# Editing a nanobody against the B5 domain of phenylalanine–tRNA ligase

The starting design is a 124-residue nanobody with no reliably modeled position on its target, the B5 domain of the phenylalanine–tRNA ligase beta subunit from Trichormus variabilis. All structures and binding outcomes here are computed predictions, not measurements.

Target sequence: TWSRSIFLRLDRVNEVLGPINVGETGELEAKDVERTLTALGCELTPAGEGTWNVSVPPYRYRDLEREIDLIEEVARLYGYDNFCD

Starting nanobody: EVQLLESGGGEVQPGGSLRLSCAASGFTLSSFYMSWYRQAPGKQREWVSTITPGGSTQYAESVKGRFTISRDNAKNTLYLQMSSLRAEDTAVYYCARPGTYDGGRDPEVNGQVWGQGTLVTVKP

Computed backbone of the complex, before any changes:
């Protein structure tokens, strides 16, 4: 039995989403990514520094297919208002 | 078609060395992040080491300095050289290809792949 897993990188998350509304070091941290995606029902297995293998729950297979899909969910759950314009 | 086959496990004394092999078929090993994991009885599977397509390596703190991940692209084979082995290293070791950045419509082609594992026992 297999399940969908997607390789996710913290550096890519921050590159895509840009800075958050806190100081010059305003970047999402690993714990922010872990908190948001765990709340969605994903299971995150460390696969290196700032990197996870993210197991997607089956009821999300149709819309969580790629790394970018996970990044968009992180942004949505973290709150779009927290990102700089 | 996509398969990972571990070998090289066995019994070893504390302080000893052992090299695990993971033969990959159905894909080009060097094009992917490749990892080793291990699972001791009654414990959760834990990450051990990763090698990137570019050849950079990372290790869990518990094995740094004792384990070395490498690969032989001509043989399409991943290795884990273990030295200074301790009782707490006793576990089933799994070779894995993590999921890709694009899980796509066919997870068997782009998804996570696990081997069946090879047992390493470090005698007390």
């Amino acid at each position: 039995t297999w399940s969908r897993s997607i390789f996710l990188r913290l550096d890519r998350v921050n590159e895509v989403l840009g800075p958050i509304n806190v100081g010059e070091t305003g970047e999402l941290e690993a714990k922010d990514v872990e908190r948001t995606l765990t709340a969605l029902g994903c299971e995150l297995t460390p696969a290196g520094e700032g990197t996870w293998n993210v197991s997607v729950p089956p009821y999300r297979y149709r819309d969580l297919e790629r790394e970018i899909d996970l990044i968009e969910e992180v942004a949505r759950l973290y709150g779009y208002d927290n990102f700089c314009d | 078609e996509v398969q990972l086959l571990e070998s090289g496990g066995g019994e070893v004394q504390p302080g000893g060395s052992l090299r695990l092999s993971c033969a990959a078929s159905g894909f080009t090993l060097s094009s992917f992040y490749m990892s080793w994991y291990r699972q001791a009885p009654g414990k959760q599977r834990e990450w051990v080491s990763t090698i990137t397509p570019g050849g950079s390596t990372q290790y869990a703190e518990s094995v740094k300095g004792r384990f070395t991940i490498s690969r032989d692209n001509a043989k399409n084979t991943l290795y884990l050289q273990m030295s200074s082995l301790r009782a707490e290293d006793t576990a089933v070791y799994y070779c894995a290809r993590p999921g890709t950045y694009d899980g796509g419509r066919d997870p068997e082609v782009n998804g996570q792949v696990w081997g069946q594992g090879t047992l390493v026992t470090v005698k007390p």

Numbering runs sequentially along each chain, without an antibody scheme. Each trial changes the parent sequence, meaning the best design so far.

## Trial 1: serine 56 to glycine, threonine 100 to serine

The binder's Ser56 sits in the CDR2 loop and Thr100 in CDR3, neither with assignable contacts. Of the two designs, the better predicted binder is the parent sequence. The variant also lacks a dependable pose, so contacts offer no explanation.

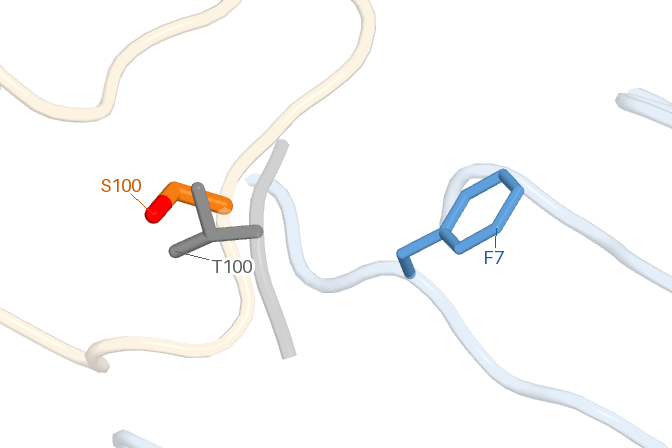
Threonine 100 to serine near target Phe7, with the old side chain gray, the new one orange and the target blue. The close-ups each come from a single predicted structure, whose polar contacts are dashed; the description keeps to bonds found in a majority of the models.

## Trial 2: glutamate 108 to tyrosine

Glu108, in CDR3, likewise has no known partner. Incorporating tyrosine is predicted to reduce affinity, so glutamate stays. With neither design placed reliably, the cause is unclear.

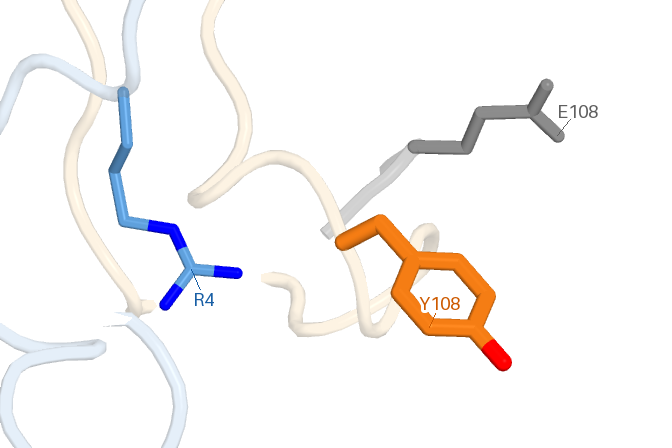
Glutamate 108 to tyrosine, with target Arg4.

## Trial 3: proline 98 to leucine

Pro98 lies near the start of CDR3, its contacts undefined. Carrying leucine, the binder forms a stronger predicted interaction than the parent sequence, and the change is kept.

A clear pose emerges, with Leu98 against target Phe7 and Asn53. Leucine plausibly offers the aromatic ring more hydrophobic surface, and removing proline may also free the backbone.

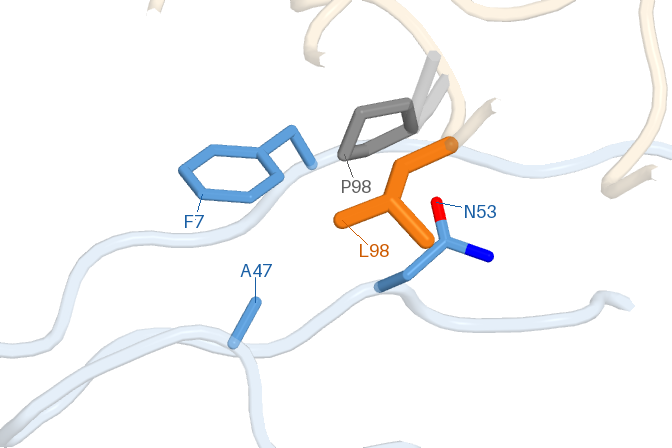
Proline 98 to leucine, with target Phe7, Ala47 and Asn53.

## Trial 4: glutamate 108 to tyrosine, alongside Leu98

Glu108 now rests against target Trp2. With tyrosine, predicted binding stays about where it was, and the parent sequence is retained. Tyr108 touches target Trp2 and Tyr61, but the extra contact apparently adds little.

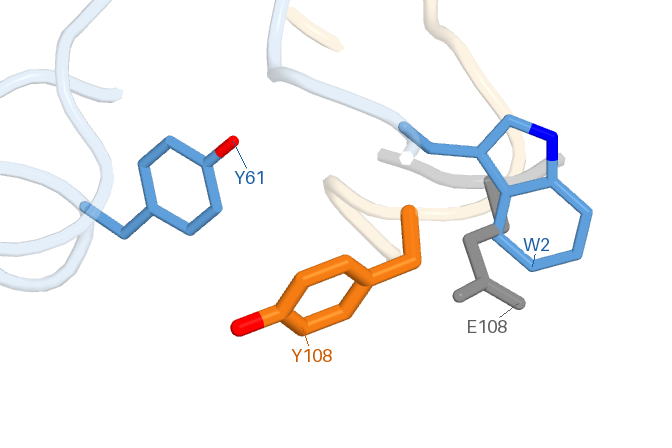
Glutamate 108 to tyrosine, with target Trp2 and Tyr61.

## Trial 5: glycine 111 to leucine, glutamine 112 to isoleucine

In CDR3, Gly111 grazes target Trp2, Ser3 and Ser5, while Gln112's backbone hydrogen-bonds to Ser5. My read of the prediction is a loss in affinity, and neither change is kept.

Leu111 meets target Trp2, and Ile112 meets Ser5 and Asn53, but the pose shifts. Hydrogen bonds appear to target Arg9 and Glu65, while those to Ala47 from binder Trp47 and to Asn53 from binder Gly99 disappear. The new hydrophobic side chains may displace the loop.

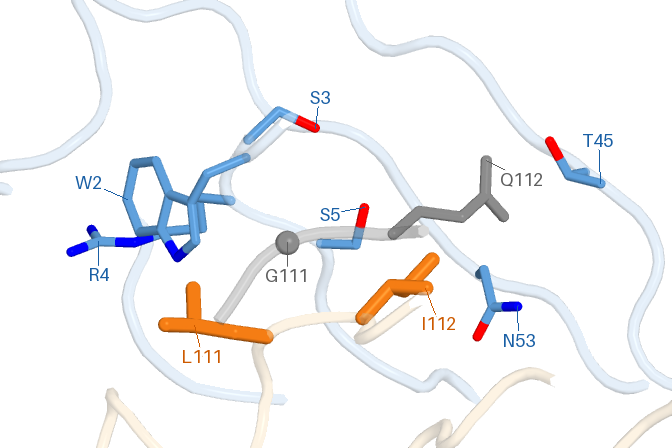
Glycine 111 to leucine and glutamine 112 to isoleucine, with target Trp2, Ser5 and Asn53.

## Trial 6: glutamate 108 to proline

This change again replaces the glutamate lying against target Trp2. Neither design is the clearly better predicted binder, so glutamate remains. Proline keeps the contact, suggesting that it needs no negative charge.

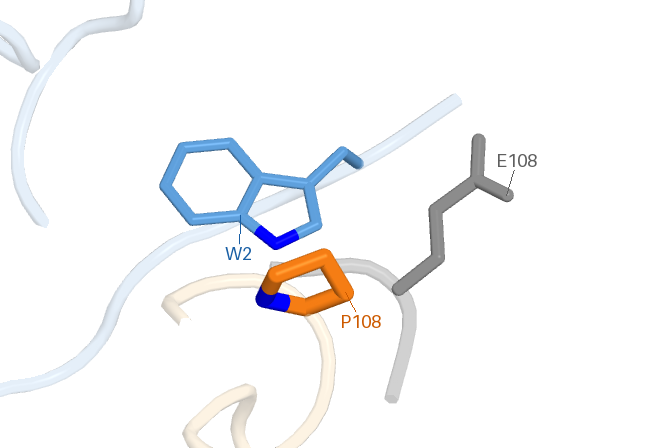
Glutamate 108 to proline, with target Trp2.

## Trial 7: glutamine 112 to aspartate

Gln112 holds target Ser5 through its backbone. Incorporating aspartate is expected to reduce affinity, and the change is dropped.

Asp112 hydrogen-bonds to Ser5 through its side chain, but binder Trp47 loses its bond to target Ala47, and binder Pro107 leaves target Arg4. A charge here may be costly to shield from water.

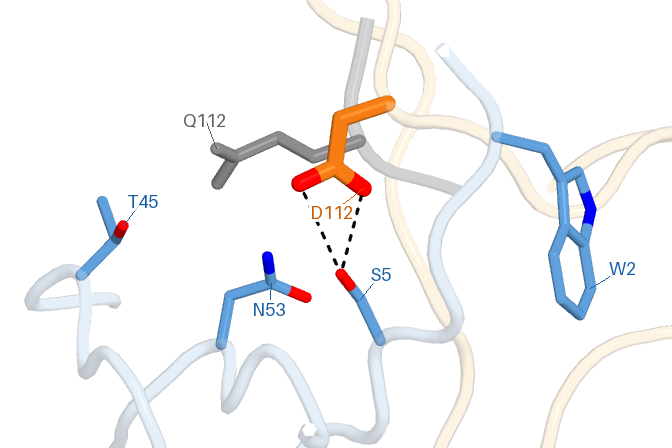
Glutamine 112 to aspartate, with target Trp2, Ser5, Thr45 and Asn53.

## Trial 8: aspartate 102 to serine, glycine 111 to proline

Both CDR3 residues make only glancing contacts, Asp102 with target Glu65 and Arg66, and Gly111 with Trp2, Ser3 and Ser5. Carrying both changes, the binder forms a far weaker predicted interaction than the parent sequence, which stands.

No dependable pose remains. Proline may forbid a backbone shape that glycine allows, though the two effects cannot be separated.

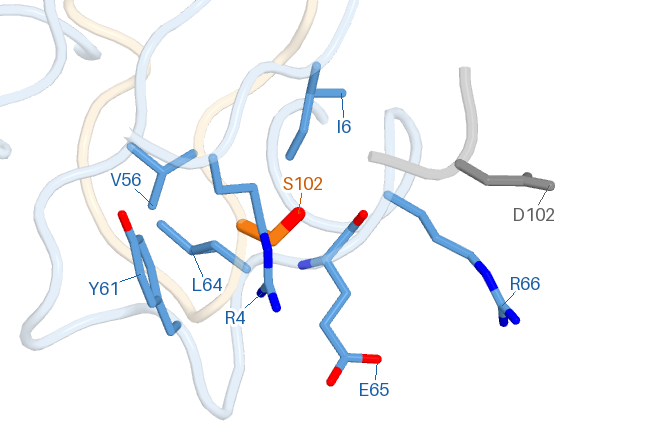
Aspartate 102 to serine, with target residues including Arg4, Glu65 and Arg66.

## Trial 9: threonine 50 to valine

Thr50, in CDR2, hydrogen-bonds to the backbone of target Ala47. With valine, predicted binding goes down, so threonine stays.

Valine is similar in shape and still touches Ala47, but has no hydroxyl for the bond, which probably explains the loss. Binder Trp47's bond to Ala47 also goes, as does binder Pro107's contact with target Arg4.

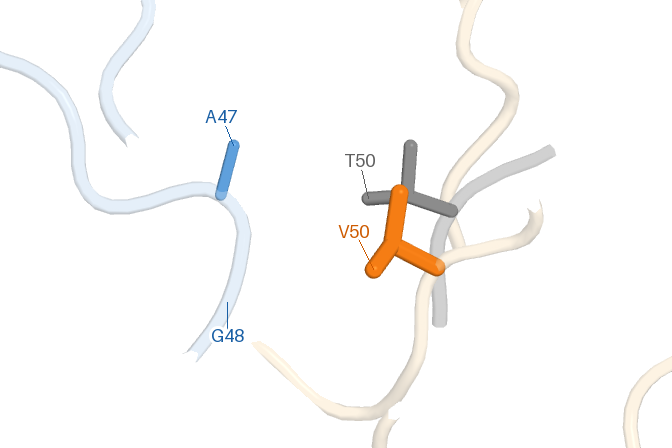
Threonine 50 to valine, with target Ala47 and Gly48.

## Trial 10: leucine 98 to tyrosine, glutamine 112 to serine

Leu98 presses against target Phe7 and Asn53, and Gln112 bonds to Ser5. The prediction reads as a large loss in affinity, and both changes are discarded. The variant cannot be placed reliably. Tyrosine may crowd leucine's spot, although serine could contribute too.

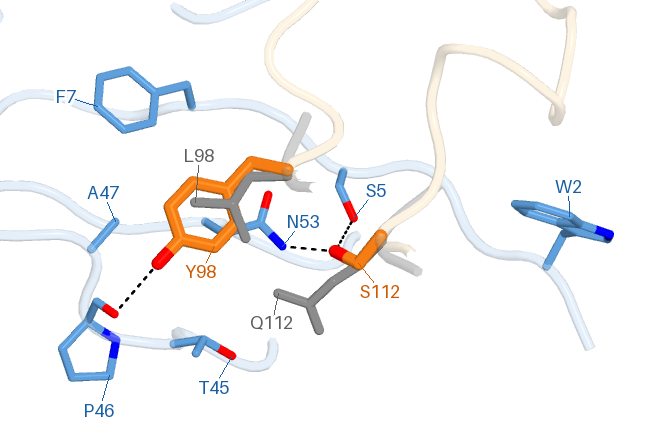
Leucine 98 to tyrosine and glutamine 112 to serine, with target Ser5, Phe7 and Asn53.

## Trial 11: tyrosine 33 to tryptophan

Tyr33, in CDR1, leans on target Phe7. Between variant and parent sequence, the better predicted binder is the parent. Tryptophan leaves the pose uncertain, perhaps because its larger ring system fits poorly beside Phe7.

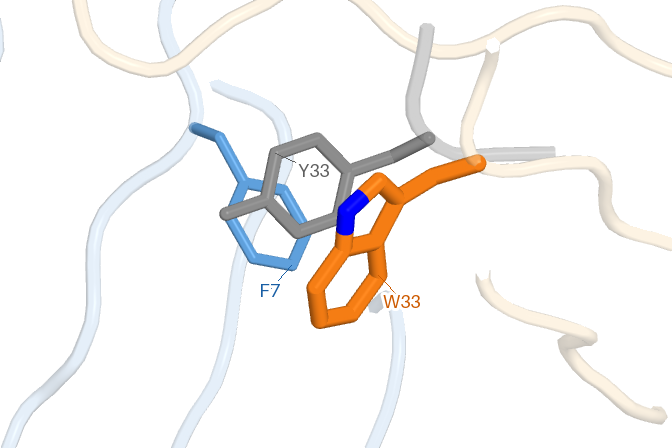
Tyrosine 33 to tryptophan, with target Phe7.

## Trial 12: tyrosine 33 to serine, leucine 98 to threonine

Both original residues contact target Phe7, and Leu98 also reaches Asn53. Incorporating the pair is predicted to reduce affinity, so neither carries forward.

Thr98 keeps leucine's partners, but Ser33 finds no lasting contact. Despite new packing on target Thr45, Pro46 and Asn53, binder Trp47 loses its bond to target Ala47. Smaller, polar side chains probably cover Phe7 less well.

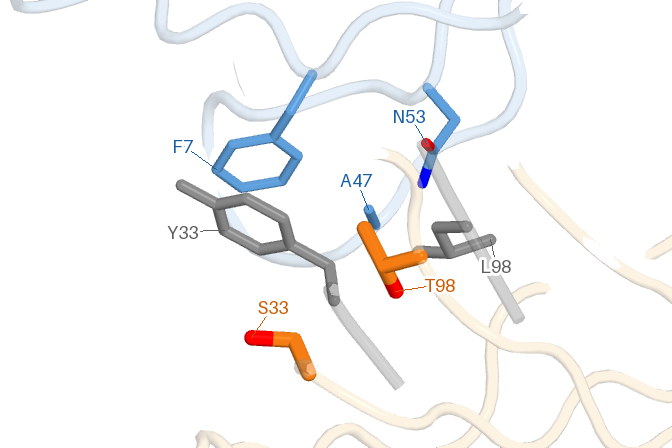
Tyrosine 33 to serine and leucine 98 to threonine, with target Phe7, Ala47 and Asn53.

## Trial 13: glycine 103 to serine, glutamate 108 to aspartate

In CDR3, Gly103 brushes target Ser5, Ile6 and Glu65, while Glu108 touches Trp2. Carrying these changes, the binder forms a weaker modeled interaction, and the parent sequence stays.

Ser103 meets target Arg4, while Asp108 has no stable partner. Some contacts form elsewhere, but binder Trp47, Tyr101 and Pro107 each lose one. The loop may be settling less favorably, through either change.

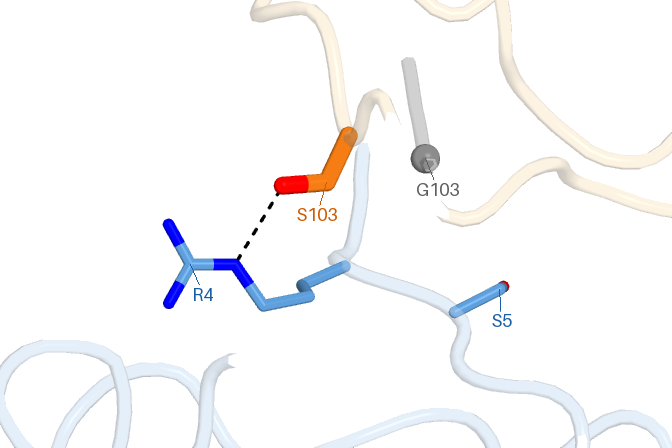
Glycine 103 to serine, with target Arg4 and Ser5.

## Trial 14: glycine 99 to methionine

The backbone of Gly99, in CDR3, hydrogen-bonds to target Asn53. With methionine, predicted binding falls sharply, so glycine is retained. The pose becomes unresolved, suggesting that this close approach leaves no room for a long side chain.

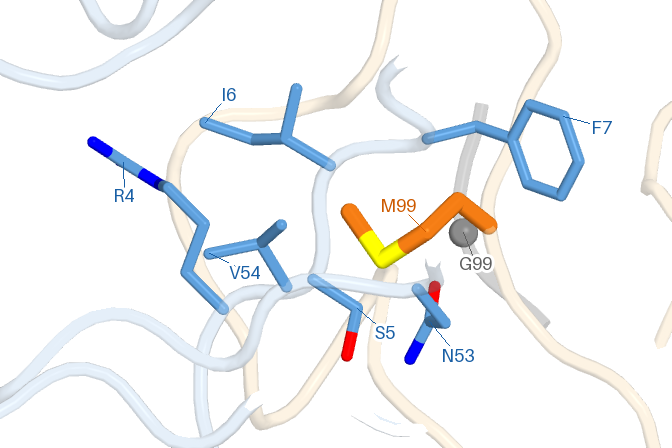
Glycine 99 to methionine, with target residues including Ser5, Phe7 and Asn53.

## Trial 15: tyrosine 101 to serine

Tyr101, in CDR3, lies against target Phe7 and Arg9, hydrogen-bonds to Arg9, and pairs backbone to backbone with Glu67. My read of this prediction is a gain in affinity, and serine joins the parent sequence.

Ser101 keeps only the backbone bond, so the contacts do not explain the gain. Possibly the bulky ring costs more to accommodate than it returns.

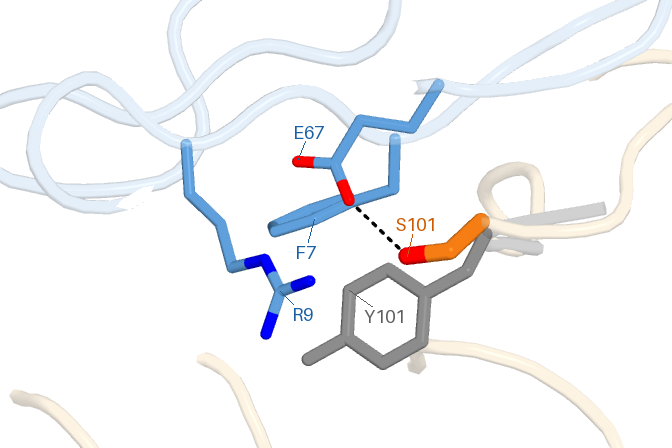
Tyrosine 101 to serine, with target Phe7, Arg9 and Glu67.

## Trial 16: valine 109 to tyrosine, glutamine 112 to threonine

In CDR3, Val109 has no persistent target contact, and Gln112's backbone bonds to target Ser5. Incorporating both changes is predicted to boost affinity greatly, and both are kept.

Thr112 preserves that bond and adds side-chain hydrogen bonds to target Ser5 and Asn53. Binder Ser101 and Pro107 gain bonds to target Phe7 and Trp2 respectively, and binder Trp47 meets target Pro46. Tyr109 stays unengaged, making threonine's short, neutral hydroxyl side chain a tempting explanation, but neither change is tested alone.

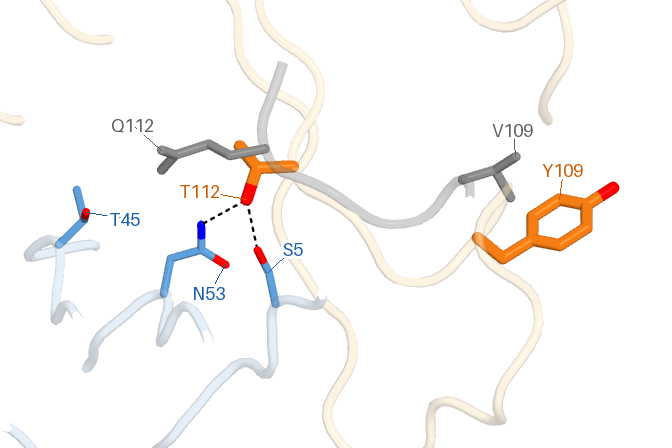
Valine 109 to tyrosine and glutamine 112 to threonine, with target Ser5, Thr45 and Asn53.

## Trial 17: serine 101 to tyrosine

Ser101 now hydrogen-bonds to target Phe7's backbone and nestles against Glu67, bonding to it through both side chain and backbone. Carrying tyrosine again, the binder forms a weaker predicted interaction, so serine stays.

Tyr101 touches target Arg9 and Glu67 and keeps the backbone pairing, but loses serine's side-chain bonds. Both comparisons here suggest that the smaller residue fits better.

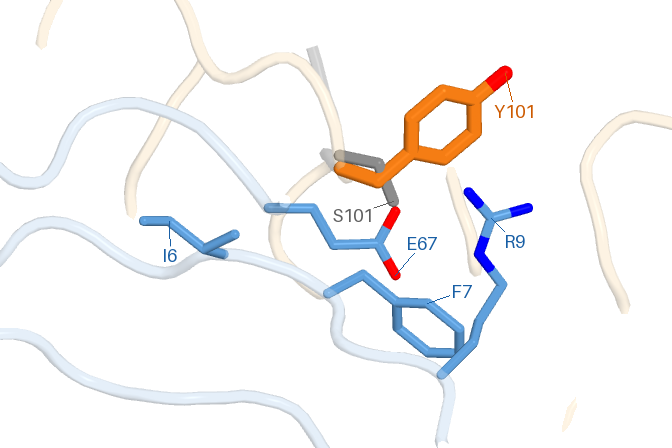
Serine 101 to tyrosine, with target Ile6, Phe7, Arg9 and Glu67.

## The design with Leu98, Ser101, Tyr109 and Thr112

The best design comes from trial 16, combining proline 98 to leucine, tyrosine 101 to serine, valine 109 to tyrosine and glutamine 112 to threonine. It has a confidently modeled interface and is predicted to bind far better than the start.

Final nanobody: EVQLLESGGGEVQPGGSLRLSCAASGFTLSSFYMSWYRQAPGKQREWVSTITPGGSTQYAESVKGRFTISRDNAKNTLYLQMSSLRAEDTAVYYCARLGTSDGGRDPEYNGTVWGQGTLVTVKP

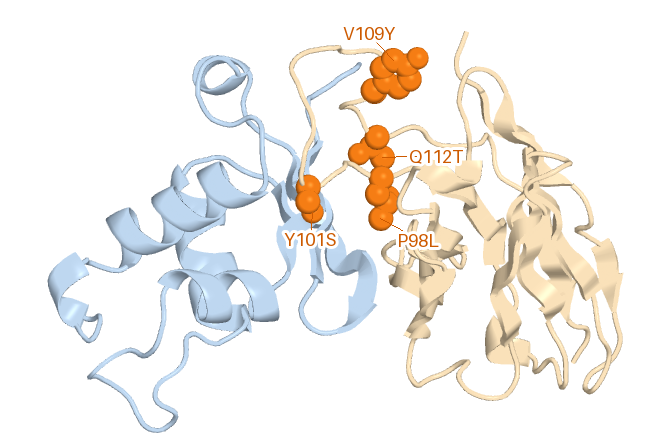
The final complex, with the target pale blue, the binder pale orange and the changed side chains as orange spheres.

## What this target wants

The predictions favor covering target Phe7 with binder Tyr33 and a medium-sized hydrophobic residue, Leu98. They also favor a CDR3 backbone close enough for hydrogen bonds, from Gly99, Thr100 and Asn110 to target Asn53, Phe7 and Ser5 respectively. Small hydroxyl side chains suit position 101, facing target Phe7 and Glu67, and apparently 112, facing Ser5 and Asn53. Binder Arg105 adds a salt bridge to target Glu65, and Pro107 holds target Trp2.

Outside CDR3, binder Tyr37, Trp47, Thr50 and Gln58 hydrogen-bond to the target backbone from Pro46 to Glu49, and Thr50's hydroxyl appears worth preserving. With Leu98 present, position 108 accepts tyrosine or proline without clear benefit.

The predictions disfavor extra bulk at 33 and 99, tyrosine at 101, valine at 50 and aspartate at 112. Replacing Leu98, Gly103 or Gly111 also looks risky, though that evidence comes only from paired changes.